Shaping a minibinder against a four-helix bundle

The target is a four-helix bundle protein. Its binding site is a mostly helical surface, where a strip of nonpolar and aromatic side chains runs between charged ones.

Target sequence: MTHKDLEVYKLSLDLVEEIYSLTKDFPSSENYGLTSQLRRAAVSLPSNIAEGSSRGSTKDFIRFLNIASGSLSEVETQLIIAERIGYVAFPDTLKNNINSIQKMLYRLKQALTKKIND

Starting binder, 73 residues: MSQDNKDLIMILQVLVDWLEEQGVLTEEIKAKFNELKAVARAENADPDEVFRVFAEARKALKDRSDEKDEANQ

Folding the sequences together gives this model.
Amino acid sequence: MTHKDLEVYKLSLDLVEEIYSLTKDFPSSENYGLTSQLRRAAVSLPSNIAEGSSRGSTKDFIRFLNIASGSLSEVETQLIIAERIGYVAFPDTLKNNINSIQKMLYRLKQALTKKIND
Amino acid sequence: MSQDNKDLIMILQVLVDWLEEQGVLTEEIKAKFNELKAVARAENADPDEVFRVFAEARKALKDRSDEKDEANQ
């Protein structure tokens, strides 16, 4: 795992912790609904970064990073839903962190795509 | 053990392996990660205790990895 991979990986773990903390007080009726969905989407982010970085193929790494970006978008959508139904306020700091991780994933994918084309 | 607990262990294992590869994994950090594995694997594991131990282990792992990154600059 490179230094840049490690940086985005550490931020993705911060997101997992924040999601677990925010969902801790969701109603128990959501244990197998929104709480579970948010936590699984959040964990999918670092899981796919790690899986992609362990692969011997640059094309595989890009594929796993695309999956990771999709998981991050799912987390954002589900946080919007949770806020609209009154379970949590979606903090601006978390919105900014999600956006930062998306940008880092995009730039990592760009760099890897350039590497394939070279 | 629940899939959620497996996932929490797995994502910290990545940092543990990185610290070991860098030669900076301490016995104290190993003990914190082993505690997470123990509480997560317990029959009737308490999700709140598992997450508390996860958060403690993660902080120790992150602080150590940040120290190594600073030393490399």

All structures and binding effects here were computed rather than measured, and may be mistaken.

At the start, the binder's first helix laid L8, I11, V14, L15 and W18 along the strip, which includes target L6, Y9, L13, V16 and Y20. Its third helix faced target K10, D14 and E17. Each mutant was built on and compared with the current lead, the best design up to that point. Residues belong to the binder unless marked as the target's.

K62→M + S65→Q changed a lysine that grazed target K10 and D14 and a serine hydrogen-bonded to target K10. Predicted association was strongly disfavored relative to the starting design. M62 rested against target K10, Q65 against target L6, and D69 lost its salt bridge to target K10. Thinning this polar network may have been costly, though the two effects could not be separated.

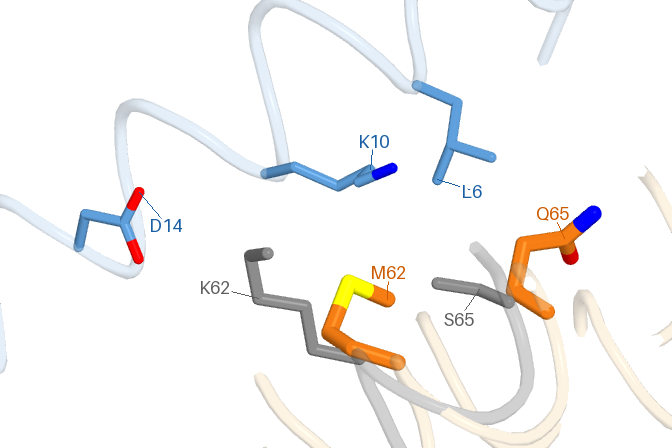
K62→M + S65→Q beside target L6, K10 and D14, with old side chains gray, new ones orange and target residues blue. Each close-up shows one of several predicted models, with close polar atoms joined by dashes; the discussion ignores those that don't recur across predictions.

W18→F + D66→N altered the ring lying against target L6 and an acid paired with target K10. The computed binding call was a large loss. No reliable bound arrangement emerged, but the smaller ring, the missing charge or both could have been responsible.

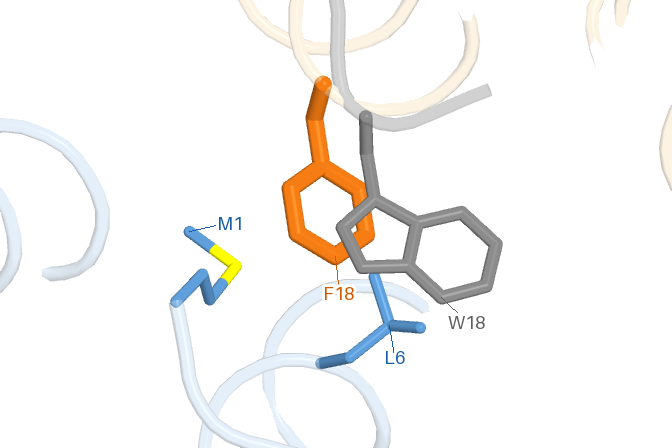
W18→F, overlaid on the earlier design's pose, near target M1 and L6.

D4→W + D69→R replaced two acids: D4 formed a salt bridge with target R40, while D69 formed one with target K10 and touched target H3. This mutant was predicted to attach far less firmly, and its placement was uncertain. Both mutations removed negative charge beside basic target residues, a possible cause, as was their added bulk.

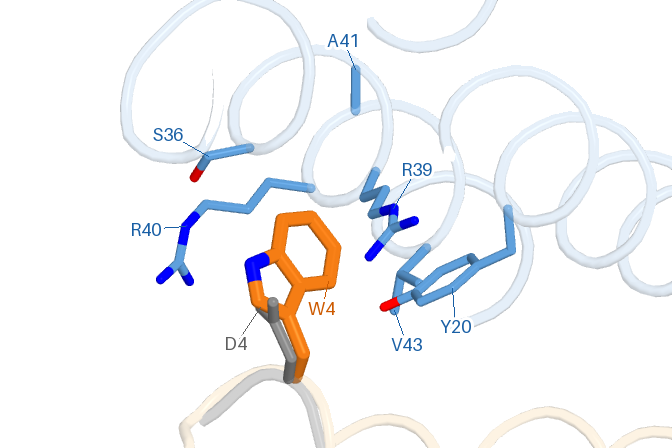
D4→W, overlaid on the earlier design's pose, near target Y20, R39, R40 and V43.

L12→V + A55→H involved residues that only brushed target L13 and E17, respectively. The complex was expected to form far less readily. It could not be modelled with confidence, and such faint original contacts did not explain the drop.

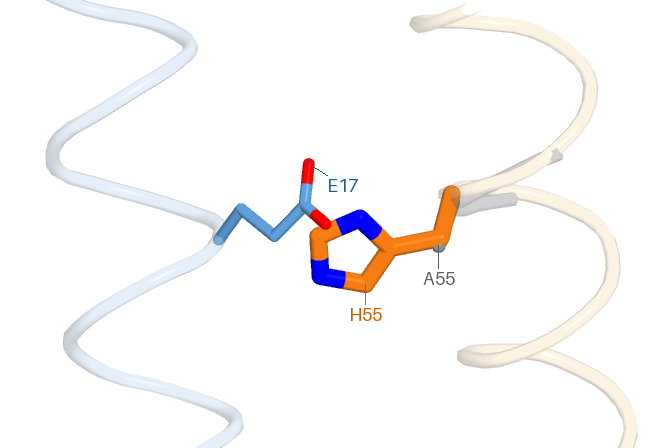
A55→H, overlaid on the earlier design's pose, near target E17.

W18→R changed only the tryptophan covering target L6. Modelled association was heavily disfavored, and no dependable pose was found. A flexible, charged side chain is probably a poor substitute for a broad ring against leucine.

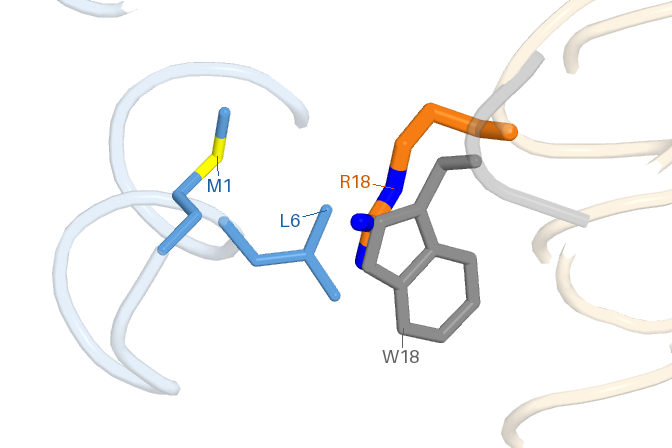
W18→R beside target M1 and L6.

R41→E + A55→K combined a second-helix position lacking steady target contact with the alanine at the edge of target E17. The predicted call was a gain, and this mutant became the current lead. K55 lay against target E17, R58 added packing against target D14, and E41 still made no lasting contact. A long, positive side chain plausibly suits this acidic patch, although neither mutation was tested alone.

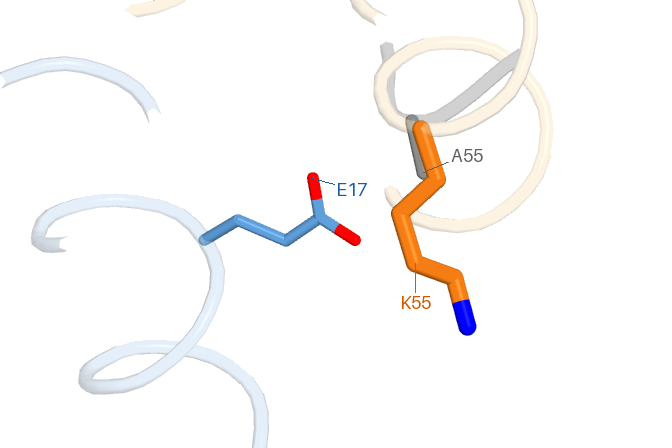
A55→K beside target E17.

Q3→E + D69→I changed a glutamine touching target R40 and the aspartate that hydrogen-bonded to target H3 and paired with target K10. The binder was predicted to attach about as firmly as the current lead, which was kept. E3 scarcely reached target R40, while I69 retained packing against target H3. The polar bonds of D69 therefore seemed dispensable here.

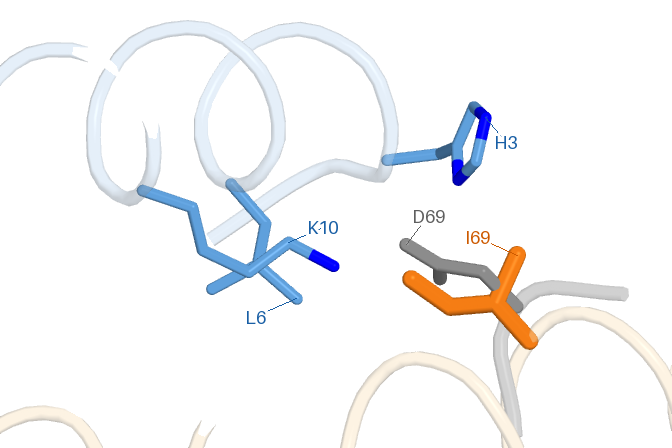
D69→I beside target H3, L6 and K10.

L15→W enlarged a leucine nestled against target Y9 and L13. The complex was expected to form much less readily, and no trustworthy pose resulted. The space in the middle of the strip probably fits leucine too closely to admit a double ring.

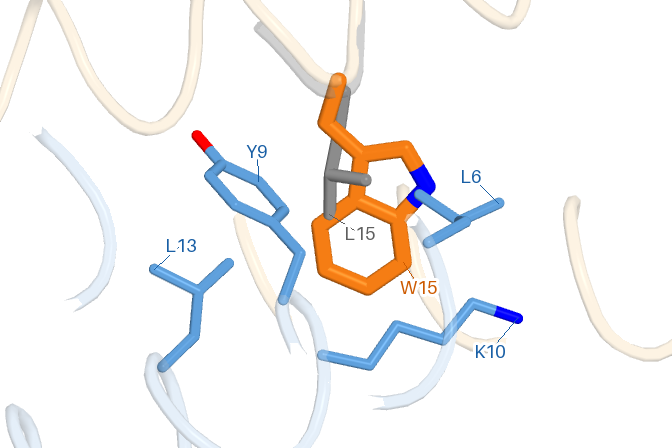
L15→W among target L6, Y9, K10 and L13.

D4→M replaced an aspartate that, in the current lead, only skimmed target Y20 and R39. Predicted association was strongly disfavored. M4 spread across target Y20, R39, R40 and V43, but L8 lost contact with target Y20, and I11 with target V16. New contacts at the end of the helix apparently came at the expense of more useful central ones.

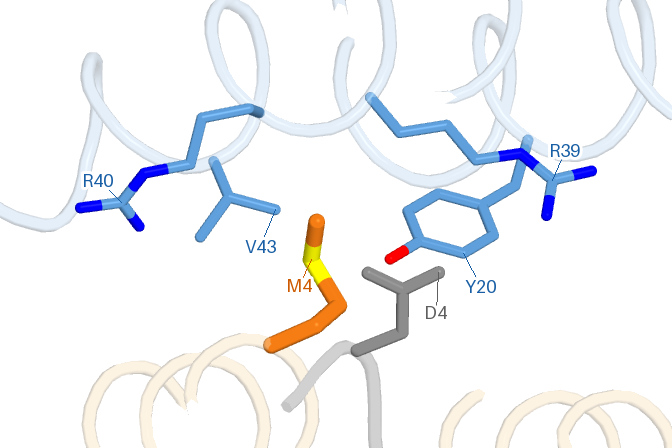
D4→M among target Y20, R39, R40 and V43.

S65→Q + D69→I changed a serine now just reaching target K10 and the aspartate bonded to target H3 and K10. The computed call was essentially no change, and the current lead stayed. Q65 leaned on target K10, while I69 hardly met target H3. This tolerance suggests that K62→M drove the earlier loss with S65→Q, although the backgrounds differed.

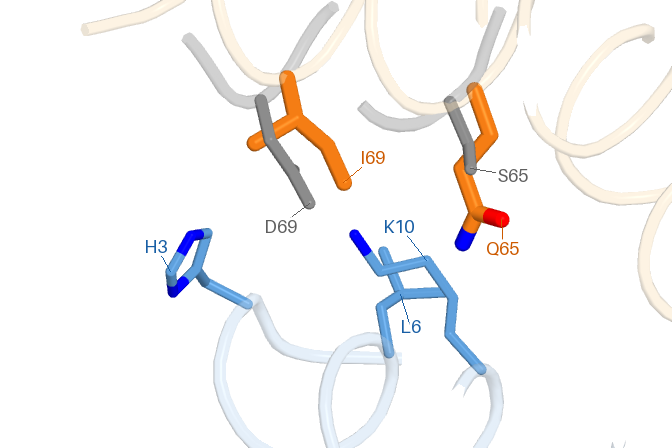
S65→Q + D69→I beside target H3, L6 and K10.

L15→E + D66→A altered the leucine against target Y9 and L13 and the acid paired with target K10. The mutant was predicted to hold far less firmly and could not be placed reliably. Burying a charge in the nonpolar strip was a likely penalty, perhaps compounded by removing a salt bridge.

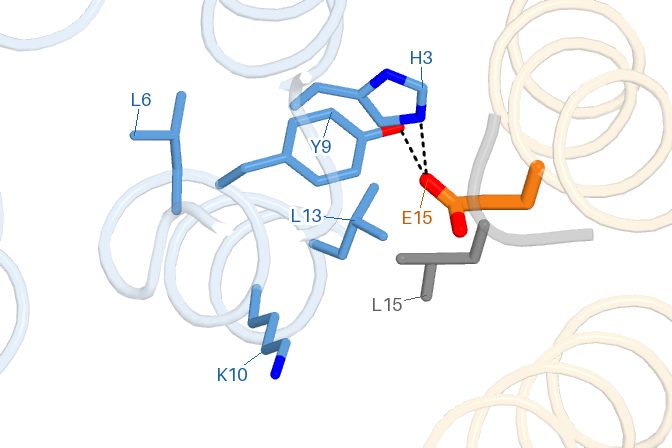
L15→E among target H3, L6, Y9, K10 and L13.

W18→N + F51→H exchanged two aromatic residues, the first against target L6 and the second against target E17, Y20 and S21. The complex was expected to assemble far less readily, and its geometry remained uncertain. Smaller, more polar side chains presumably gave up nonpolar cover at both ends of the strip.

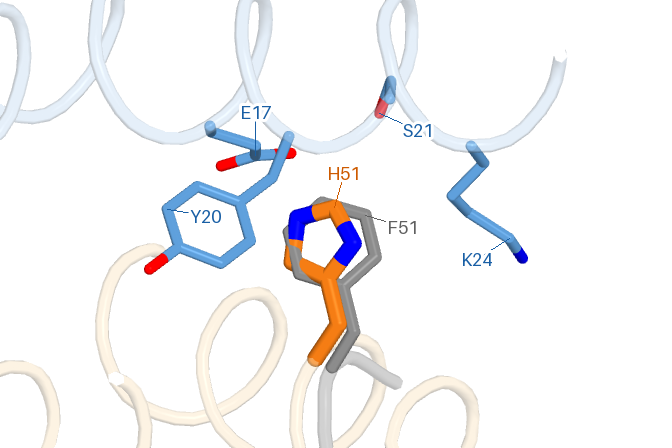
F51→H, overlaid on the earlier design's pose, near target E17, Y20, S21 and K24.

F51→I + A60→L changed that same phenylalanine and an alanine with no regular target contact. Predicted association was favored, and both mutations joined the current lead. I51 touched only target Y20, and L60 stayed off the interface. Elsewhere, D4 gained a backbone hydrogen bond with target Y20 and a salt bridge with target R39. Isoleucine may have let the first helix settle differently, or leucine may have steadied the binder's own fold.

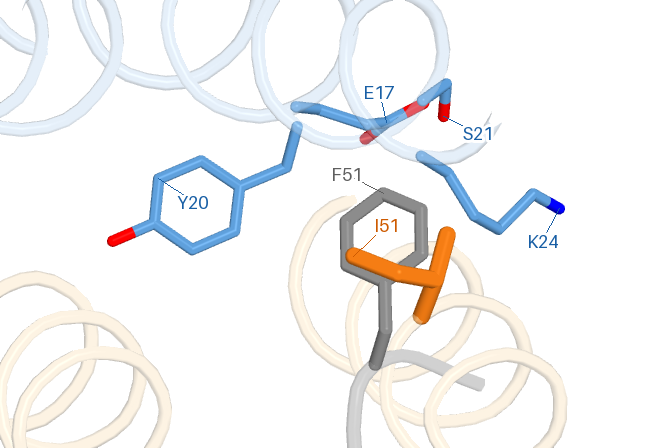
F51→I beside target E17, Y20, S21 and K24.

D7→E + V14→F enlarged an aspartate against target V43 and a valine against target Y9 and A50. The modelled call was a large loss. Both kept their partners and F14 also reached target M1, but D4 lost its backbone hydrogen bond with target Y20, and Q73 its packing against target H3. Added bulk may have shifted the binder enough to disturb both ends.

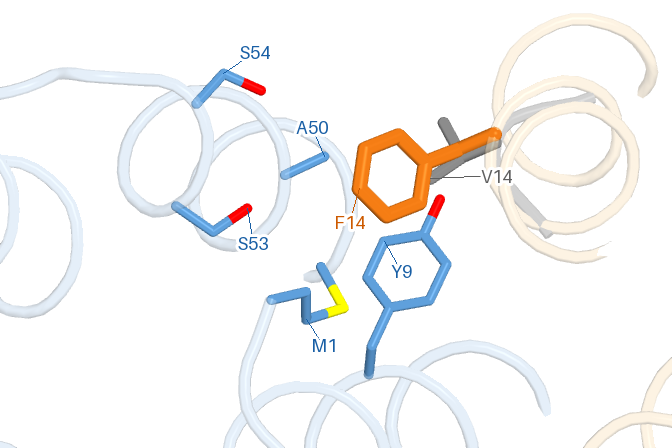
V14→F among target M1, Y9, A50, S53 and S54.

D7→F + D69→Y put rings in place of two acids, one touching target V43 and the other target H3 and L6. The binder was predicted to attach much less firmly. The rings kept those neighbors, but Q73 left target H3 and D66 came close to the like-charged target E7. Crowding or repulsion was possible, though the contacts gave no clear explanation.

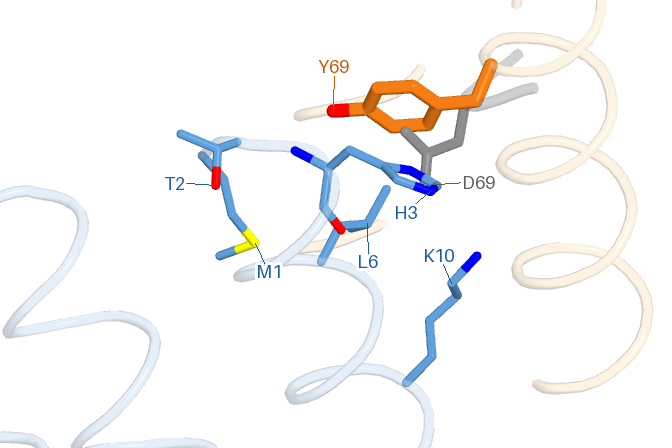
D69→Y among target M1, T2, H3, L6 and K10.

R58→K changed an arginine that lay across target L13, D14 and E17 and formed salt bridges with both acids. The complex was expected to form more readily, and this mutant became the current lead. K58 kept both bridges and the contact with target L13. Meanwhile L12 closed onto target L13, and K62 touched target K10 and paired with target D14. The slimmer lysine probably preserved the charge while leaving room for its neighbors.

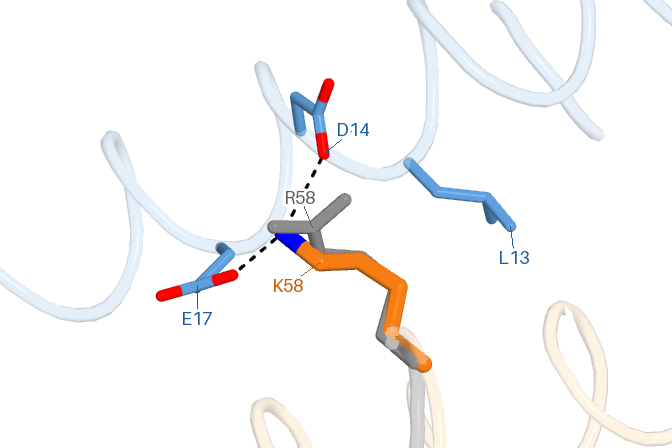
R58→K beside target L13, D14 and E17.

I51→F restored the ring where isoleucine now met target Y20 and K24. Predicted association was on par with the current lead, so isoleucine stayed. F51 added contacts with target E17 and S21, but L12 lost its packing against target L13, and D48 against target K24, perhaps an even trade. The tie hints that A60→L contributed to the earlier paired gain.

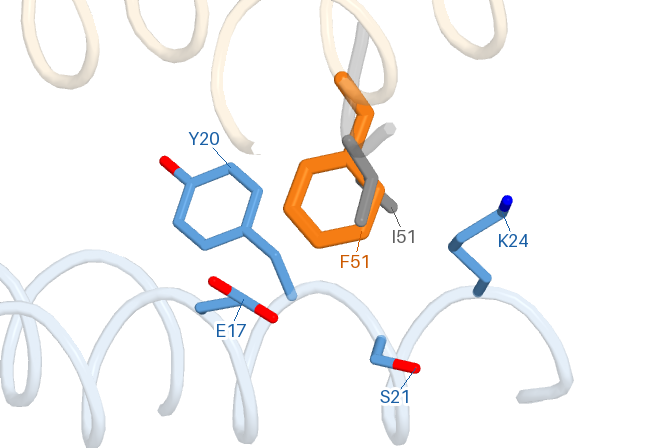
I51→F beside target E17, Y20, S21 and K24.

L15→I + I51→W changed the leucine against target Y9 and L13 and the isoleucine against target Y20 and K24. The computed call was a large loss. I15 kept its partners and W51 met target E17 and Y20, but L12 and D48 lost their packing, and D4 its backbone hydrogen bond. Either the different branching at 15 or the bulk at 51 could have spoiled the fit.

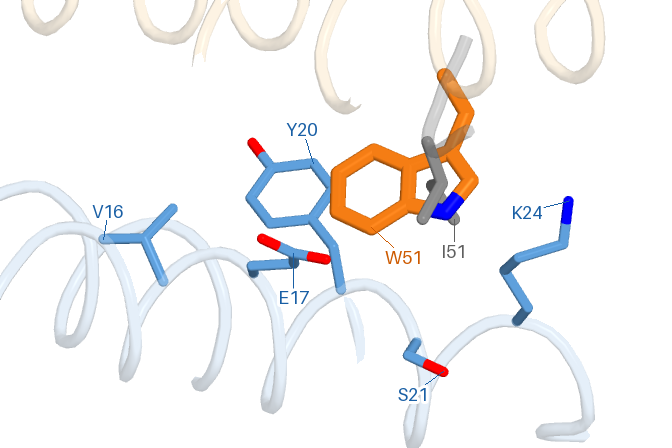
I51→W among target V16, E17, Y20, S21 and K24.

The best design overall carried R41→E + F51→I + A55→K + R58→K + A60→L. It was predicted to bind far better than the start, with a confidently modelled interface.

Final sequence: MSQDNKDLIMILQVLVDWLEEQGVLTEEIKAKFNELKAVAEAENADPDEVIRVFKEAKKLLKDRSDEKDEANQ

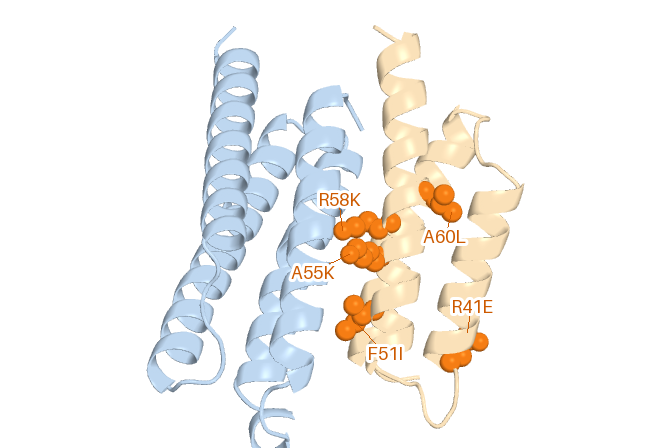
The whole final complex, with the target pale blue, the binder pale orange and side chains that differ from the start as orange spheres.

For this target, the predictions favor a closely fitted nonpolar face on the first helix: L8 against target Y20, I11, L12, V14 and L15 around target Y9 and L13, and W18 over target L6. On the third helix they favor isoleucine or phenylalanine at 51 against target Y20, and lysines at 55, 58 and 62 facing target D14 and E17. The preferred design also kept acids at 4 and 66, near target R39 and K10, although position 66 was never varied alone. Positions 3, 65 and 69 tolerated some change.

The predictions argue against tryptophan at 15, arginine at 18 and methionine at 4. Less certainly, because the mutations came in pairs, they discourage charge at 15, smaller residues at 18, and large rings at 7 and 14, as well as tryptophan at 51. Overall they favor complementary charge around a snug nonpolar center, without extra bulk that displaces the contacts already there.